User: The target is a DUF6314 domain-containing protein from Pseudooceanicola, possibly just one domain of it.

Its sequence is: MNLNDFEGIWALERQVSNAIGPDAVFAGHARFVQDEEGLILTEEGRMTIEGQVPMQGVRQYLWRQEGADIVVLFDDGRFFHRFHPDGTPEAGHDCAPDVYQVAYDFTAWPVWTARWQVVGPRKDYLMTSRYTRA

The starting binder is a nanobody, numbered sequentially rather than by an antibody scheme: QVQLQESGGGLVQAGGSLRLSCKASGIIIFNAKMTWYRQAPGKERELVALILADGTRMTVDSVKGRFTISRDNVQNTVYLEMNNLKPEDTAVYYCNARAYPEKPDYWGQGTQVTVSS

Co-folded model of the target and the binder:
């Protein structure tokens, strides 16, 4: 697969399993839209954190093709991580004092998942996201 | 010493707009959860909007589509863009920062927003 295979709208379901804080669920959509350099990913939906009122949440990343890899940038252009869009790639990002690790699974395309593990002095959570064509 | 200084409040007519600022010193806002709260007279302080370290922005239903939280990491400042203001939005608005759970939250002094009919 390459960057263009992601374009369009995906239903997004996300679960946060938190060892030292509240669990959360998210339901919404991921939209990949072309810009001049690749795709803009916008995730938007409803976040329900255990013990809190539901809120509307939005997050943006920039996705770029670099050879056979996809490079993911924060919305301000800072580097986040990179991966090969095939099989079950893994990547990491150090955001001191926290460490972010992701495992993607593309083996059931067009259904795909991202599993984030975030560990730091006061963070210890697993975030699983499932993307299906909308 | 951590300090949060809110500004940008004032008197505005219903339907108007304001931009609140929260300038931080002694803490790097990029690594923190930054939250706007408000408190009207005789009411409990309530959450309005927050921005997480990963850039996720969240808003409560009562201000959805009207208020937007953002940040400027260079100026170490968090903003609340308030549009289509209603008399119900009248309150003191407080900036809150949490970087680590083992340290207390940091609070600003608040800035008054008054929306007249």
């Amino acid at each position: 697969m390459n960057l263009n295979d992601f374009e369009g709208i995906w239903a997004l379901e996300r679960q946060v399993s938190n060892a030292i804080g509240p669990d959360a669920v998210f339901a919404g959509h991921a939209r990949f839209v072309q810009d001049e350099e690749g795709l803009i990913l916008t995730e938007e939906g409803r976040m329900t954190i255990e013990g809190q009122v539901p809120m509307q949440g939005v997050r943006q990343y920039l996705w770029r093709q670099e050879g056979a890899d996809i490079v993911v940038l924060f919305d301000d252009g800072r580097f986040f991580h990179r991966f090969h869009p095939d099989g079950t790639p893994e990547a990491g990002h150090d955001c001191a004092p926290d460490v972010y690790q992701v495992a993607y699974d593309f083996t059931a395309w067009p259904v795909w998942t991202a599993r984030w593990q975030v560990v730091g002095p006061r963070k210890d959570y697993l975030m699983t996201s499932r993307y299906t064509r909308a | 010493q951590v300090q949060l200084q809110e500004s940008g409040g004032g008197l505005v007519q219903a339907g108007g707009s304001l931009r609140l600022s929260c300038k931080a010193s002694g803490i790097i806002i990029f690594n923190a959860k930054m939250t706007w709260y408000r408190q009207a007279p005789g009411k409990e302080r309530e959450l309005v909007a927050l921005i997480l370290a990963d850039g996720t922005r969240m808003t409560v239903d009562s201000v959805k589509g009207r208020f937007t939280i953002s940040r400027d990491n260079v100026q170490n400042t968090v903003y609340l863009e308030m549009n289509n203001l209603k008399p119900e939005d009248t309150a003191v608005y407080y900036c809150n920062a949490r970087a680590y759970p083992e340290k207390p939250d940091y609070w600003g002094q608040g800035t008054q927003v008054t929306v007249s009919s």

Where does it sit?

Advisor: Its CDR2 pairs backbone to backbone with the target strand carrying Q56 and V58, while CDR3 lies against the target's loop residue R122. All structures and binding effects here are computed estimates, untested by experiment. Each variant is compared with the template, the best design so far.

User: Does F30->D weaken binding?

Advisor: No, predicted binding looks unaffected. In CDR1, F30 rests against target R78, while aspartate finds no lasting partner, suggesting that this contact contributes little. The template keeps F30.

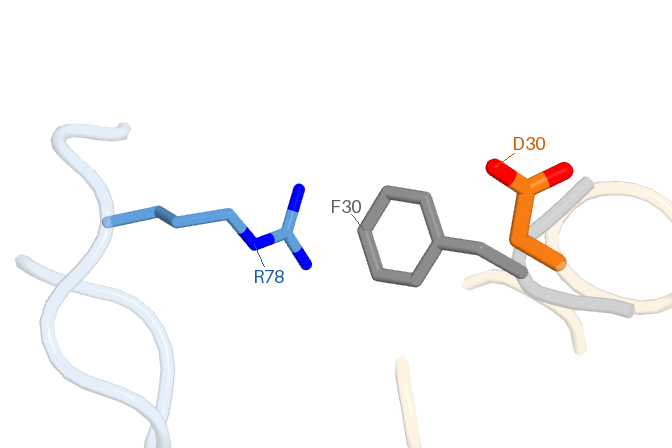
F30->D near target R78, with the old side chain gray, the new one orange and target residues blue. The close-ups each come from a single predicted structure, whose polar contacts are dashed; some don't hold up in repeat predictions, and the text doesn't count them.

User: After T56->D, does the nanobody bind more or less avidly?

Advisor: Far less avidly, by prediction. In CDR2, T56 only grazes target V58 and R59, and with aspartate no reliable binding pose emerges. The spot may be unsuited to a charge, despite the nearby arginine. T56 stays.

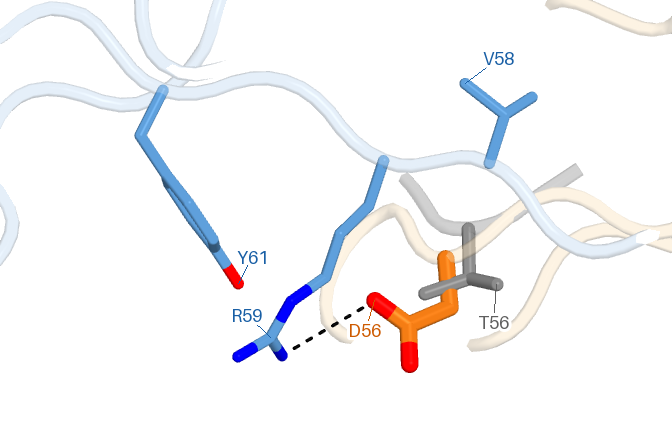
T56->D with target V58, R59 and Y61.

User: If R98->Q/Y100->S/K103->D were the only difference from the template, would binding remain the same?

Advisor: No, it is expected to increase, and this becomes the template. In CDR3, serine keeps the tyrosine's contact with target R122 but loses P97, while positions 98 and 103 have no stable partner before or after. Binder A99 now meets R122, and binder P101 shifts from R122 to I20. A less positive loop may suit R122, but no single mutation can be credited.

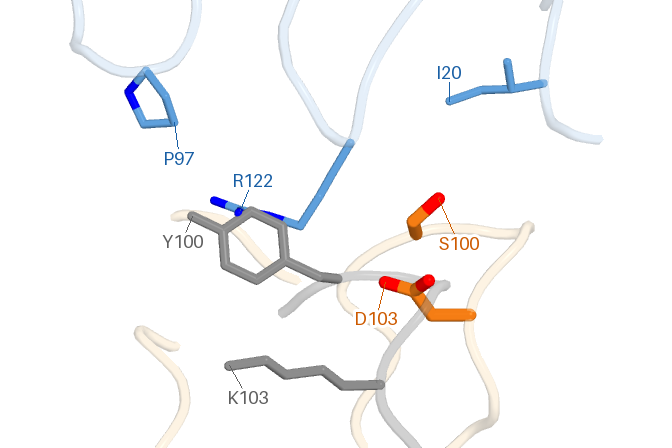
Y100->S/K103->D with target I20, P97 and R122.

User: In what direction, if any, would A53->K/A99->E/S100->R move binding?

Advisor: Downward, in the prediction, so the template stands. In CDR2, lysine replaces a glancing contact with target K123 and brings like charges together. Positions 99 and 100 both lay against target R122; the glutamate loses that contact and the arginine just skims it. Repulsion may contribute, though the mutations' effects can't be separated.

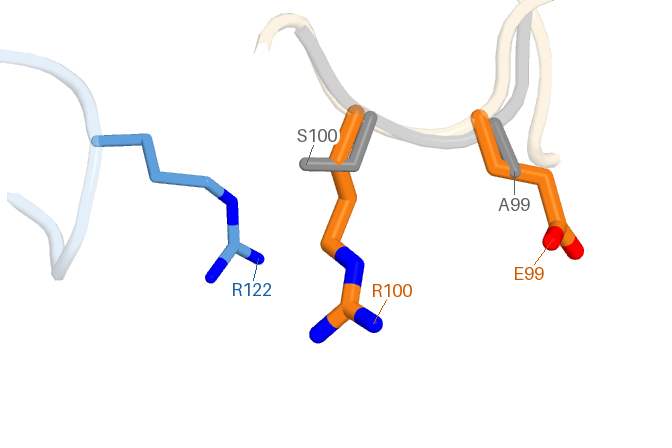
S100->R/A99->E near target R122, with the old binder laid onto the new pose.

User: Does M58->F/T59->D/S100->T weaken binding?

Advisor: Yes, the predicted loss is large, and none is kept. Binder M58 nestles against target M47, I49 and M55, T59 hydrogen-bonds to the backbone of target Q56, and S100 touches target R122. The variant has no dependable pose, leaving the cause unclear.

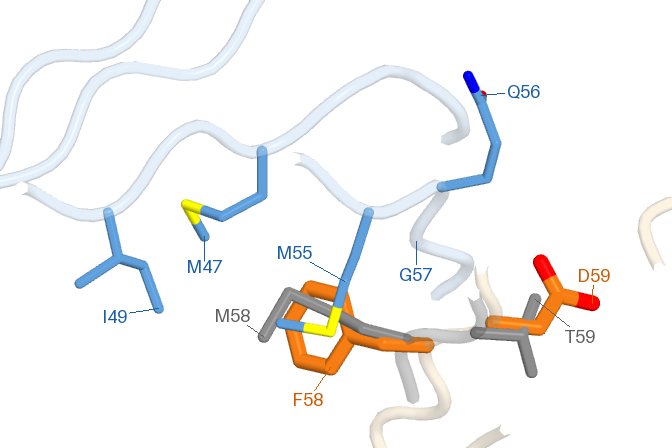
M58->F/T59->D with target M47, I49, M55, Q56 and G57.

User: After T56->M, is binding more or less avid?

Advisor: More avid, the model suggests, and M56 joins the template. Where threonine only brushed target V58 and R59, methionine settles against both and reaches F26 and G57. A long, flexible, nonpolar chain seems to fill space that threonine leaves empty and aspartate would suit poorly. Binder D103 also gains a salt bridge with target R122.

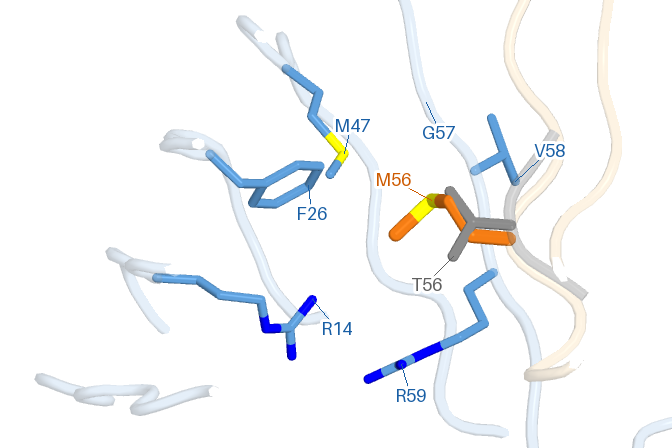
T56->M with target R14, F26, M47, G57, V58 and R59.

User: With T59->E as the only difference, would binding remain the same?

Advisor: No, it is predicted to decrease, so T59 stays. The backbone hydrogen bond to target Q56 survives, and binder M58 even gains contact with Q56, so the contacts don't explain the loss. Threonine's preference for strands might matter.

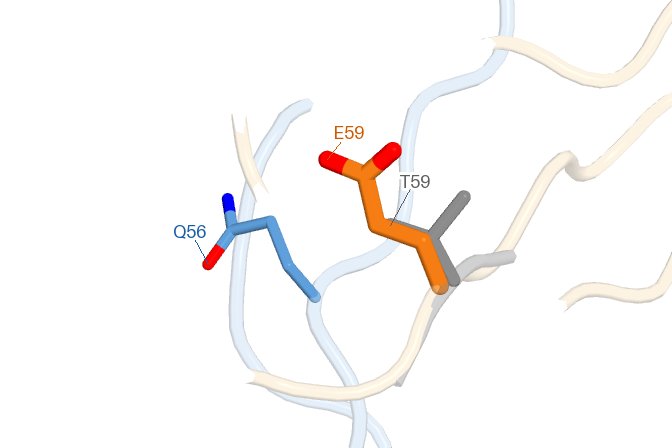
T59->E with target Q56.

User: Which way, if any, would G55->V/M56->I/R57->Y move binding?

Advisor: Sharply downward, by prediction, leaving the template unchanged. Binder G55 lightly touches target V58 and R59, M56 reaches target F26, and R57 pairs with the backbone of target V58. The variant yields no trustworthy pose. Branched side chains might crowd this stretch, but no mutation is isolated.

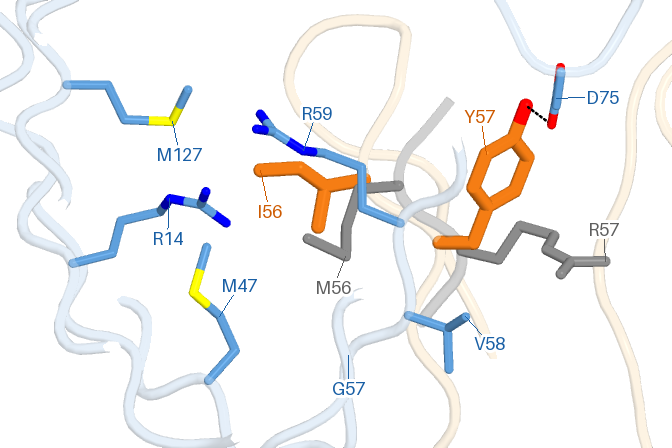
M56->I/R57->Y with target R14, M47, G57, V58, R59, D75 and M127.

User: Does A99->M weaken binding?

Advisor: No, modeled binding is about the same. A99 has no persistent partner in the current template, whereas methionine leans on target R122. That extra contact apparently adds little, and alanine stays.

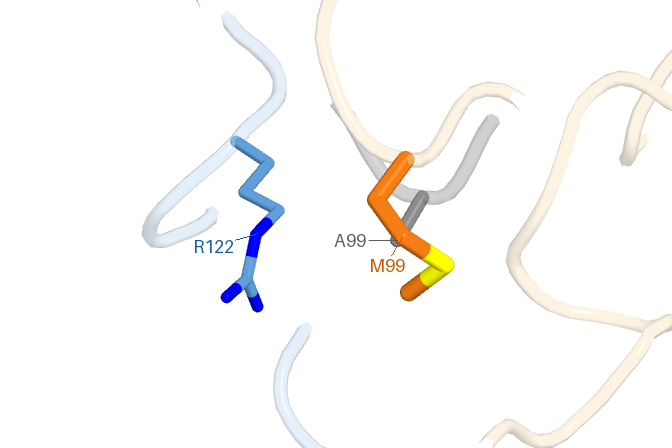
A99->M with target R122.

User: After D54->I, does the nanobody bind more or less avidly?

Advisor: Less avidly, it is predicted, so D54 stays. This CDR2 aspartate forms a salt bridge with target R59, and its backbone hydrogen-bonds to target Y61. Isoleucine keeps the hydrogen bond and touches target M127, which seemingly can't make up for the lost charge pair.

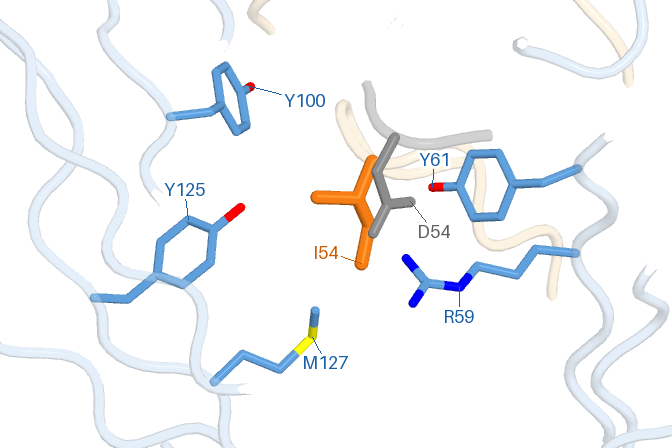
D54->I with target R59, Y61, Y100, Y125 and M127.

User: If only F30->I differed, would binding remain the same?

Advisor: Yes, it is expected to stay about level, and F30 remains. Like aspartate, isoleucine gives up the contact with target R78 at no evident cost, so the ring appears dispensable.

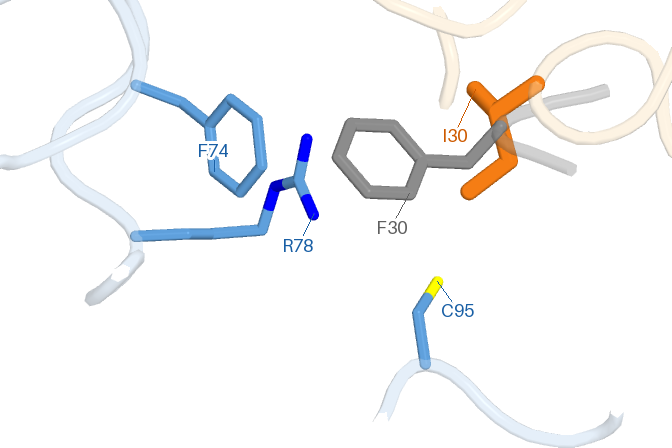
F30->I with target F74, R78 and C95.

User: In what direction, if any, would D54->N move binding?

Advisor: Downward, according to the model, so aspartate is retained. Asparagine has nearly the same shape and preserves the hydrogen bond to target Y61, but loses the salt bridge to R59. Together with the isoleucine result, this points to the negative charge as what matters.

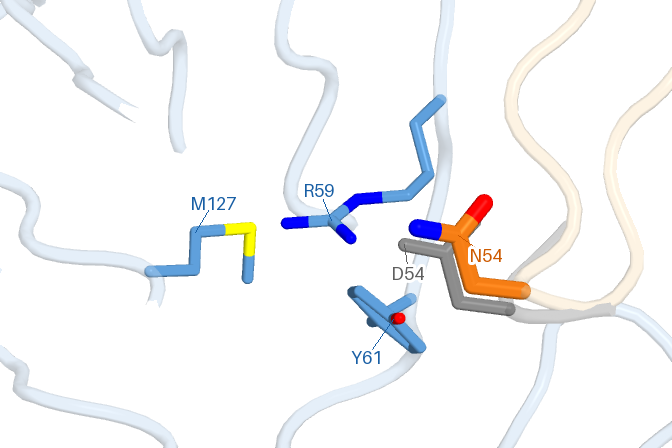
D54->N with target R59, Y61 and M127.

User: Does D103->Y weaken binding?

Advisor: No, computed binding looks much the same, and the template keeps D103. Tyrosine trades the salt bridge with target R122 for a faint touch, so this charge pair seems less important than the one at binder position 54.

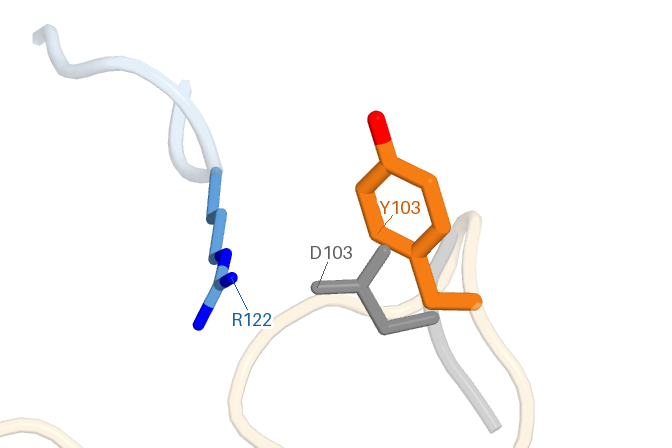
D103->Y with target R122.

User: After G55->A, is binding more or less avid?

Advisor: Apparently neither, as the prediction hardly moves. Both residues just skirt target V58 and R59, so a methyl group seems to fit without helping. Glycine stays.

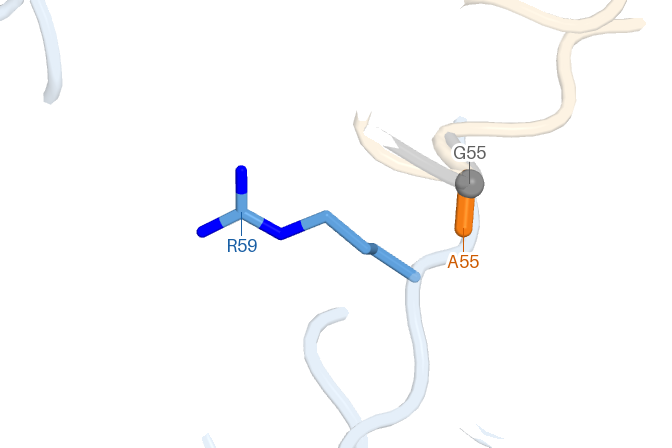
G55->A with target R59.

User: Were M58->L the only difference, would binding remain the same?

Advisor: No, it is predicted to increase, and L58 enters the template. Leucine keeps methionine's contacts with target M47 and M55 but loses I49, while binder L52 now meets M47. The more compact side chain may let this hydrophobic cluster fit more snugly.

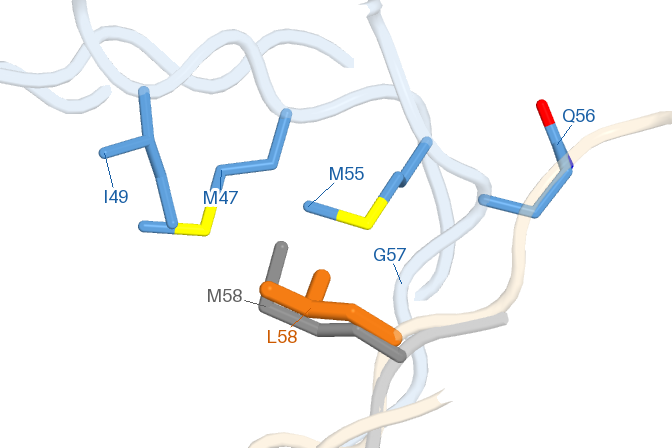
M58->L with target M47, I49, M55, Q56 and G57.

User: Which design is best overall?

Advisor: The one carrying T56->M/M58->L/R98->Q/Y100->S/K103->D, which has a confidently modeled interface and is predicted to bind far better than the start.

Its sequence is: QVQLQESGGGLVQAGGSLRLSCKASGIIIFNAKMTWYRQAPGKERELVALILADGMRLTVDSVKGRFTISRDNVQNTVYLEMNNLKPEDTAVYYCNAQASPEDPDYWGQGTQVTVSS

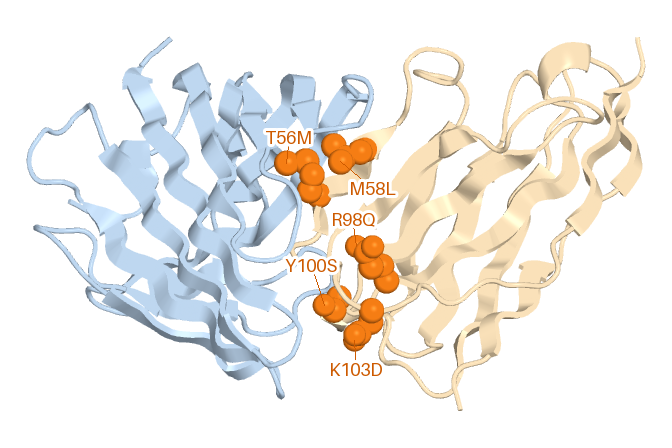
The final complex, with the target pale blue, the binder pale orange and side chains that differ from the start as orange spheres.

User: What does this target want from a binder?

Advisor: The predictions favor an interface built on CDR2, with binder R57 and T59 pairing with the target backbone at V58 and Q56. They favor aspartate at binder position 54 against target R59, methionine at 56 reaching toward target F26, and leucine at 58 against target M47 and M55, a patch that binder L47, L50, L52 and V60 also cover. Near target R122, a CDR3 with less positive charge looks preferable, though that evidence comes from combined mutations. Binder positions 30, 99 and 103 tolerate the single changes tried, and 55 accepts alanine.

Within the binder, the predictions argue against removing the charge at 54, placing aspartate at 56 or glutamate at 59 and, more tentatively, crowding CDR2 or adding positive charge beside target R122 and K123.